# Reading a nanobody interface, swap by swap

The target is a nucleotidyltransferase domain-containing protein from Anaerovibrio slackiae: MPDYRSIMDKYIYKLQEIYGSKMKAVILYGSYARGDYTAESDIDIMLLVDMPDKEISKLFAKTSDMTYDFNFDNHIDISLIVKDINQFYKWVMVHPFYQNVQKEGVVLYGAA

The starting binder is a nanobody, numbered sequentially along its chain: EVQLVESGGGLVQAGGSLRLSCVASGITISLNNMAWYRQPPGNERDWVATIFKQLTLYADSVKGRFTVSRDNAKNTLYLQMNSLEPEDTATYYCWDLRRDIWGQGTLVTVSS

A model of the two together, with the target as the first chain:
Amino acid sequence: MPDYRSIMDKYIYKLQEIYGSKMKAVILYGSYARGDYTAESDIDIMLLVDMPDKEISKLFAKTSDMTYDFNFDNHIDISLIVKDINQFYKWVMVHPFYQNVQKEGVVLYGAA
Amino acid sequence: EVQLVESGGGLVQAGGSLRLSCVASGITISLNNMAWYRQPPGNERDWVATIFKQLTLYADSVKGRFTVSRDNAKNTLYLQMNSLEPEDTATYYCWDLRRDIWGQGTLVTVSS
Repeated sequence: MPDYRSIMDKYIYKLQEIYGSKMKAVILYGSYARGDYTAESDIDIMLLVDMPDKEISKLFAKTSDMTYDFNFDNHIDISLIVKDINQFYKWVMVHPFYQNVQKEGVVLYGAA
Repeated sequence: EVQLVESGGGLVQAGGSLRLSCVASGITISLNNMAWYRQPPGNERDWVATIFKQLTLYADSVKGRFTVSRDNAKNTLYLQMNSLEPEDTATYYCWDLRRDIWGQGTLVTVSS
């Protein structure tokens, strides 16, 4: 795959337009983070935001519509999960999926 | 055998400061996936701060008051706690996510 990092930077910018200063981290996980992806693999992304789940839910349609259009326009398959950073770290000690994201994840974006 | 040992806890008046240390022994480790949690008396462990690769992430309740840092040469994780409040009273633990290892904890008591 030619430079997926350049495509990811554009996607991150689109996420910043939606979430603004609440956006704390974008983490690549799954086969792309491990380096064992195929042409059929999704690009698995977790966005950690500093907002409660109810506020994330209000933005779900906008985020999903943007992601769908971005995938179509760029011929890729980003699979996004948006999670409250406080809930992520509250549960990471007992949640196998969150543990895996923390262990194998590659940081694509981090707020200062 | 791998151990994490916290130190630096104690009794401090509200508004004061403490610096906690977490020393890793038994192996040379990268401190790229380390966290501080705290357990207030009679409550569950709460997330405080995380180092995830080059990122430092904080729970809202401590942001701006606490700073996490590390010294890889000494295998030591630090938590600088400023502007302490009685609500910060807890046993503070460091956690190595990759090995799922917790320290024994260090007690911080903040008096009003």

Every structure and outcome here comes from computed predictions rather than measurements.

## N33L+I51Q

Binder N33, in CDR1, grazes target Q102 and K103, while I51, in CDR2, brushes target Q102. What would you predict for target engagement with N33L+I51Q?

Probably far weaker engagement. The mutant has no reliable placement on the target, so its contacts cannot tell us which swap is responsible.

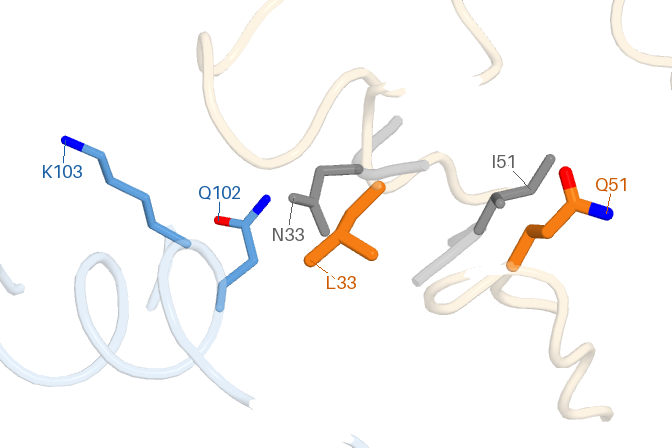
N33L+I51Q near target Q102 and K103, with old side chains gray, new ones orange and target residues blue. The close-ups each come from a single predicted structure, whose polar contacts are dashed; a bond that most other predictions lack is treated as absent in the text.

## F52V

Binder F52, in CDR2, rests against target I27, Q102, G105 and V107. With valine here, would the binder hold on more firmly?

No, far less firmly, the prediction says. No convincing complex emerges, perhaps because valine is too short to cover the surface beneath the ring.

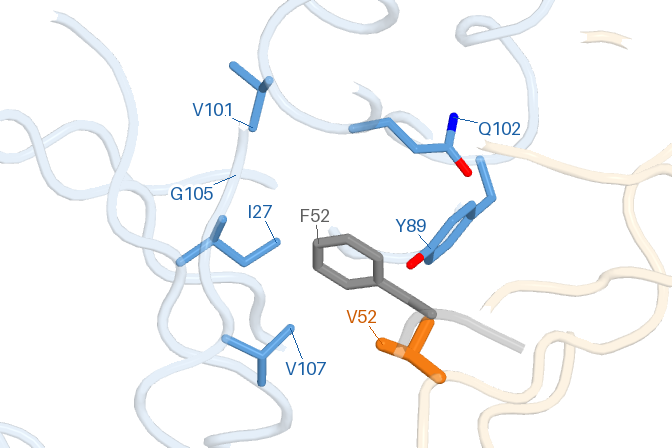
F52V beside target I27, Q102, G105 and V107.

## A59S+L97D

Binder A59 skims target N86, and L97, in CDR3, lies against target V92, Q102 and K103. If your budget covers only improved binders, does A59S+L97D qualify?

It doesn't; predicted binding falls sharply. The binding arrangement becomes uncertain. Burying a charge beside target V92 could be costly, but neither swap is tested alone.

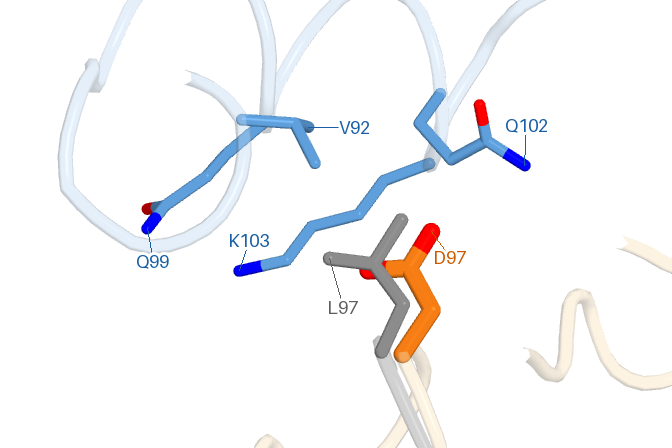
L97D laid onto the earlier design's pose, near target V92, Q102 and K103.

## F52L+L97V

Binder F52 covers the patch around target I27 and V107, while binder L97 meets target V92, Q102 and K103. Does F52L+L97V make this a weaker binder?

Yes, much weaker in the prediction, with no dependable pose. Both positions stay hydrophobic but shrink, suggesting that greasiness alone cannot replace a good fit.

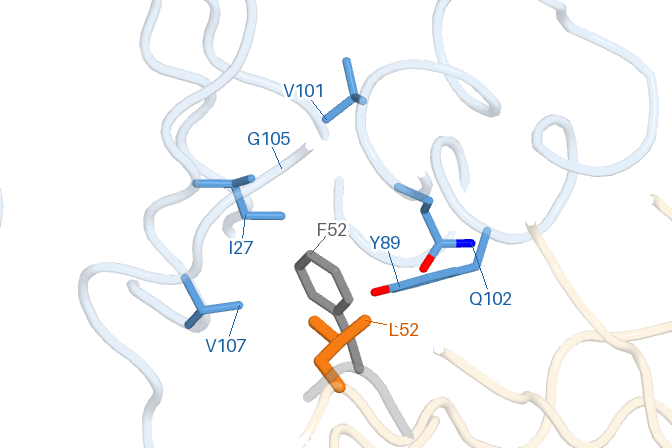
F52L beside target I27, Q102, G105 and V107.

## R99N

Binder R99, in CDR3, has no lasting contact with the target. Which direction does binding move with R99N?

Downward, as modelled. Asparagine finds no steady partner either, so the contacts do not explain the loss.

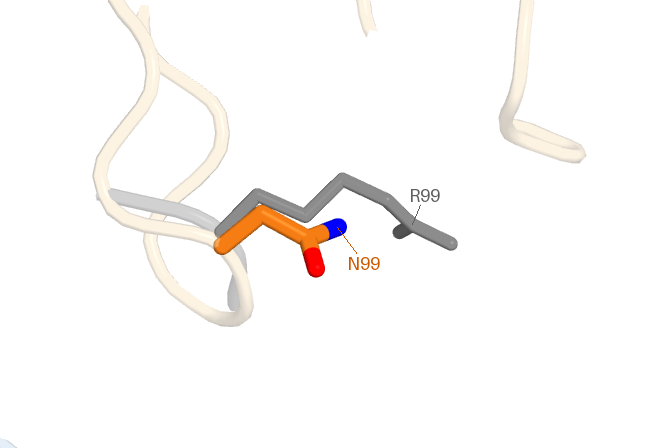
R99N, with no target residue near enough to draw.

## L97M

Binder L97 sits against target V92, Q102 and K103. What consequence for engagement would you expect from the unbranched, more flexible methionine?

Probably no real change, so the starting sequence remains the best design so far. M97 keeps target V92 and Q102 and trades K103 for Y89, while binder K63 gains a salt bridge to target D50. One medium-sized hydrophobic side chain seems to stand in for another.

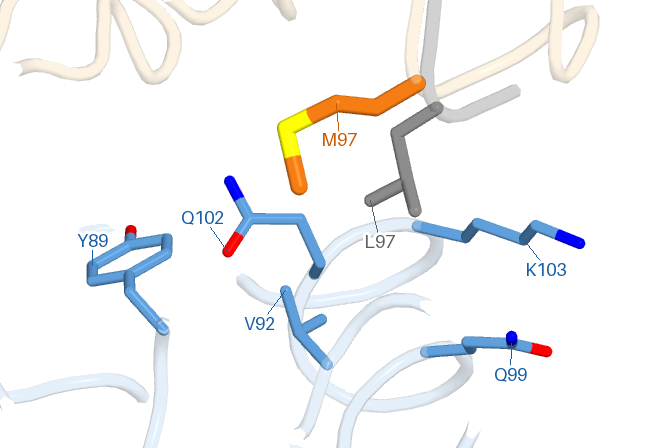
L97M among target Y89, V92, Q102 and K103.

## F52I

The ring of binder F52 spans target I27, Q102, G105 and V107. Would isoleucine give a firmer hold?

No, the computed hold is far looser, and the nanobody finds no clear position. A branched aliphatic side chain probably cannot reproduce phenylalanine's broad, flat face.

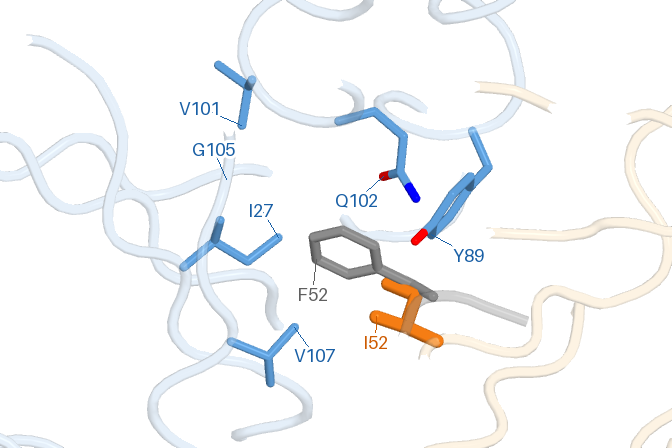
F52I facing target I27, Q102, G105 and V107.

## T50F

Binder T50, in CDR2, leans on target Y89. Does T50F earn a place on a shortlist of stronger binders?

It doesn't; expected binding drops steeply, leaving no trustworthy complex. Aromatic rings can stack, but the space beside this tyrosine may be too tight for another.

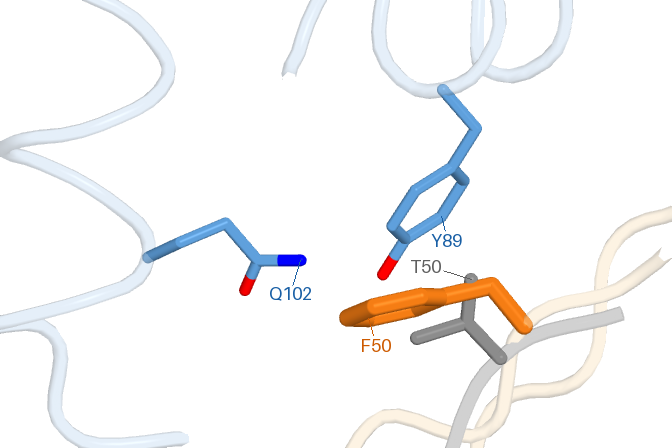
T50F near target Y89 and Q102.

## L57S

Binder L57, in CDR2, nestles against target I85 and Y89. Might L57S weaken the binder?

Yes, it is predicted to be far weaker. No settled pose appears, and small, polar serine probably leaves these hydrophobic surfaces poorly covered.

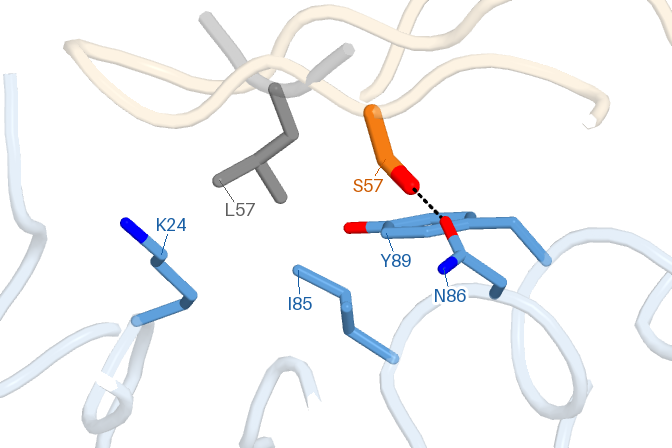
L57S beside target I85, N86 and Y89.

## T56N+R98N

Binder T56 makes no consistent target contact, and binder R98 only brushes target K103. Which way does binding go with T56N+R98N?

Upward in the prediction, and both swaps enter the best design so far. N56 still has no steady partner and N98 still grazes target K103, so contacts offer little explanation. Removing a positive charge near that lysine might help, though neither swap is isolated.

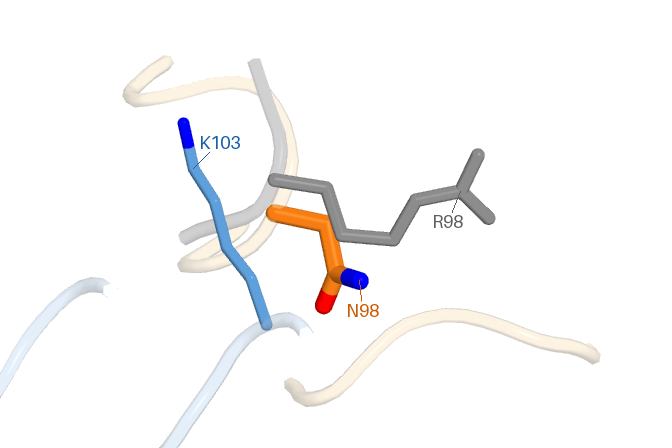
R98N next to target K103.

## F52V+Q54R

Binder F52 still lies on target I27, Q102, G105 and V107, whereas binder Q54 has no regular partner. What do you predict for engagement with F52V+Q54R?

Probably much weaker engagement, with no credible placement. F52V already does comparable damage alone, so losing the ring could suffice, and arginine offers no evident rescue.

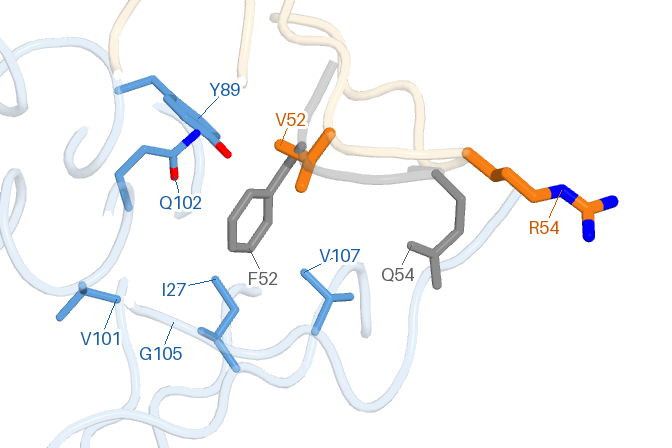
F52V+Q54R with target I27, Q102, G105 and V107.

## T50I+L97M

In the best design so far, T50 contacts target Y89 and L97 contacts target Q102. Would T50I+L97M make the binder grip more firmly?

Yes, more firmly as modelled, and both swaps are carried forward. I50 keeps target Y89 and M97 reaches target Y89, V92 and Q102, although a hydrogen bond from binder N33 to target Q102 is lost. Isoleucine may give the tyrosine a more hydrophobic neighbor without a ring's bulk. L97M alone is neutral in the earlier background, which points to T50I or to the pair working together.

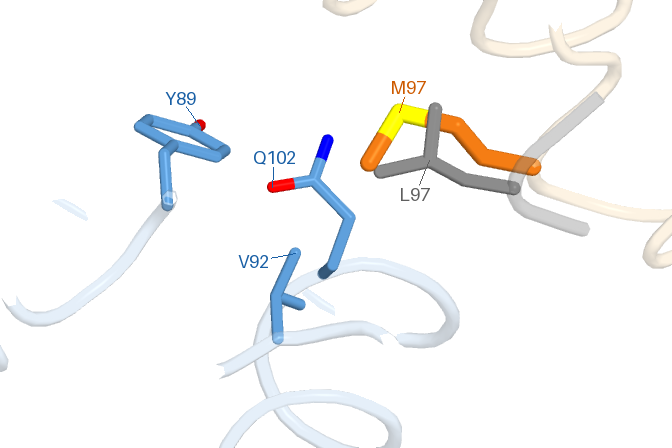
L97M against target Y89, V92 and Q102.

## N33D+F52I

Binder N33 does have a hydrogen bond to the backbone of target Q102, and binder F52 covers target I27, Q102, G105 and V107. If only gains in binding count, does N33D+F52I qualify?

It doesn't; computed binding plunges, and the pose is unresolved. F52I is damaging by itself, so little can be concluded about aspartate.

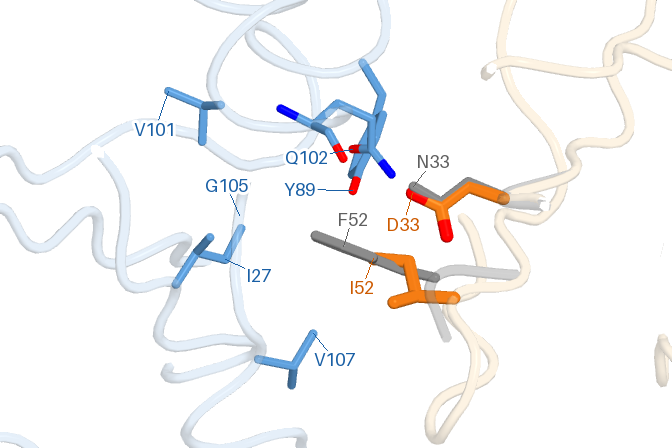
N33D+F52I laid onto the earlier design's pose, near target I27, Q102 and V107.

## I50Y+L57W

Binder I50 and L57 both touch target Y89, and L57 also meets target I85. Does I50Y+L57W leave a weaker binder?

Yes, a far weaker one is predicted, without a well-defined complex. Two bulky aromatics may crowd target Y89, echoing T50F, though their effects cannot be separated.

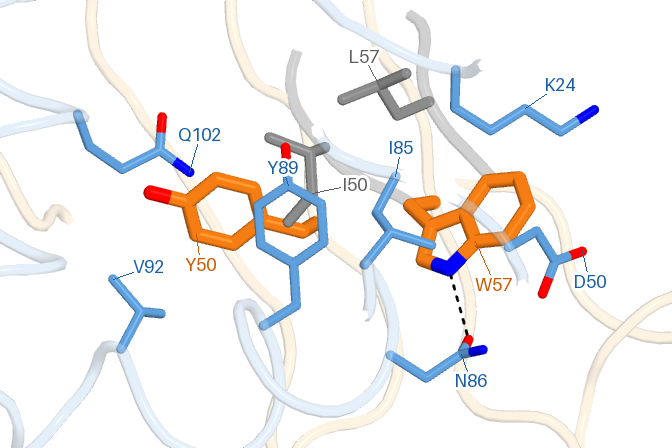
I50Y+L57W around target I85, N86 and Y89.

## K53G

Binder K53, in CDR2, makes only glancing contact with target G105 and V107. Where does binding move with K53G?

Upward, by prediction, so K53G joins the best design so far. G53 has no persistent target contact, so new packing at this position does not explain the gain. Glycine may let the loop turn more comfortably beside binder F52.

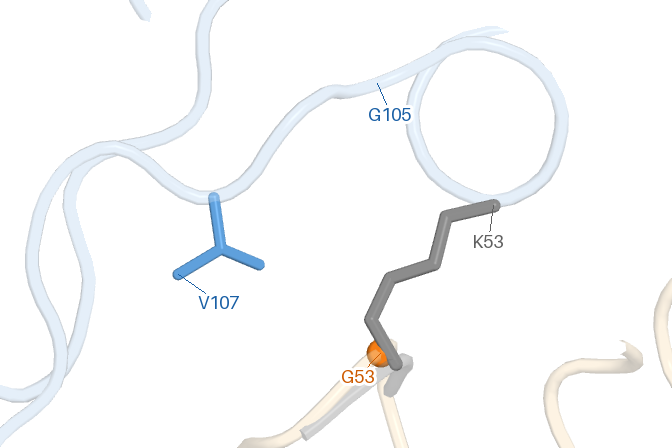
K53G near target G105 and V107.

## W95N

Binder W95, in CDR3, presses against target V92 and M93. What would you forecast for engagement with W95N?

Probably weaker engagement. N95 keeps neither contact, presumably because a short polar side chain lacks tryptophan's reach and hydrophobic surface.

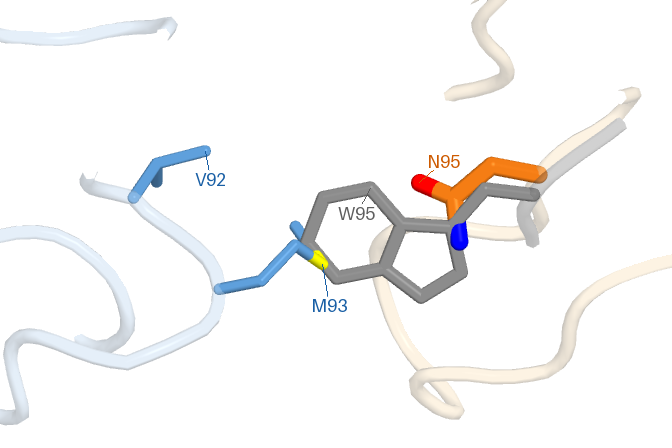
W95N beside target V92 and M93.

## I50F+F52Q

Binder I50 rests on target Y89, and binder F52 on target I27, Q102, G105 and V107. Would I50F+F52Q tighten the hold?

No, the modelled hold is far weaker. F50 touches target Y89 and Q102, but Q52 retains only target V107. A ring at position 50 apparently cannot make up for the one lost at 52, and either swap may contribute to the drop.

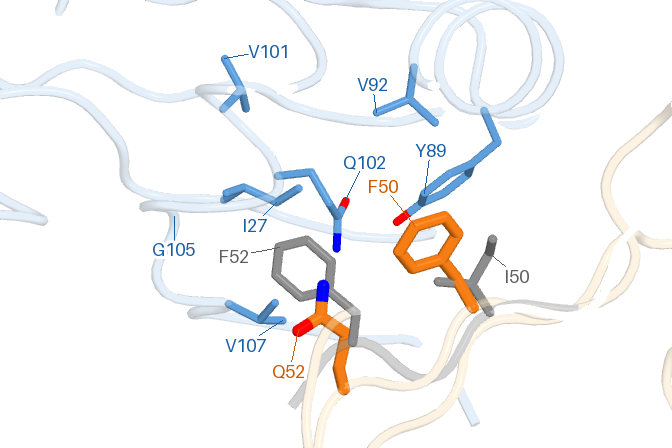
I50F+F52Q among target I27, Y89, Q102 and V107.

## What this target wants

The best design overall carries T50I+K53G+T56N+L97M+R98N. Its interface is confidently modelled, and it is predicted to bind far better than the starting nanobody.

Its sequence is: EVQLVESGGGLVQAGGSLRLSCVASGITISLNNMAWYRQPPGNERDWVAIIFGQLNLYADSVKGRFTVSRDNAKNTLYLQMNSLEPEDTATYYCWDMNRDIWGQGTLVTVSS

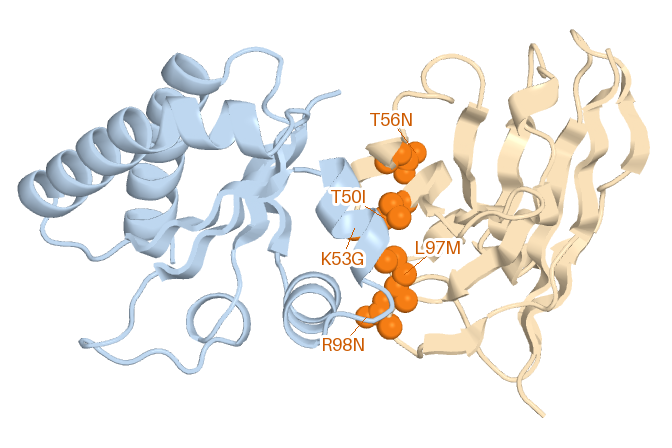
The final complex, with the target pale blue, the binder pale orange and side chains changed from the start as orange spheres.

The predictions favor closely fitted hydrophobic side chains. The clearest preference is for phenylalanine at binder position 52, over target I27, Q102, G105 and V107. Around target Y89, they favor moderate bulk on the binder: isoleucine at 50, leucine at 57, and methionine or leucine at 97. Target V92 and M93 suit the large ring of binder W95.

The binder's framework also contributes, although these positions go untested. Its Y37 hydrogen-bonds to the backbone of target Y89 and joins binder R45 and W102 around target M93, while its W47 covers target I85, N86 and Y89. At the binder's margins, the predictions favor glycine at 53 and the pair of asparagines at 56 and 98.

They argue against replacing binder F52, putting an aromatic ring at 50, or placing small polar residues at 57 or 95. Aspartate at 97 is suspect, though seen only in a pair, and R99N is disfavored for reasons the contacts do not reveal.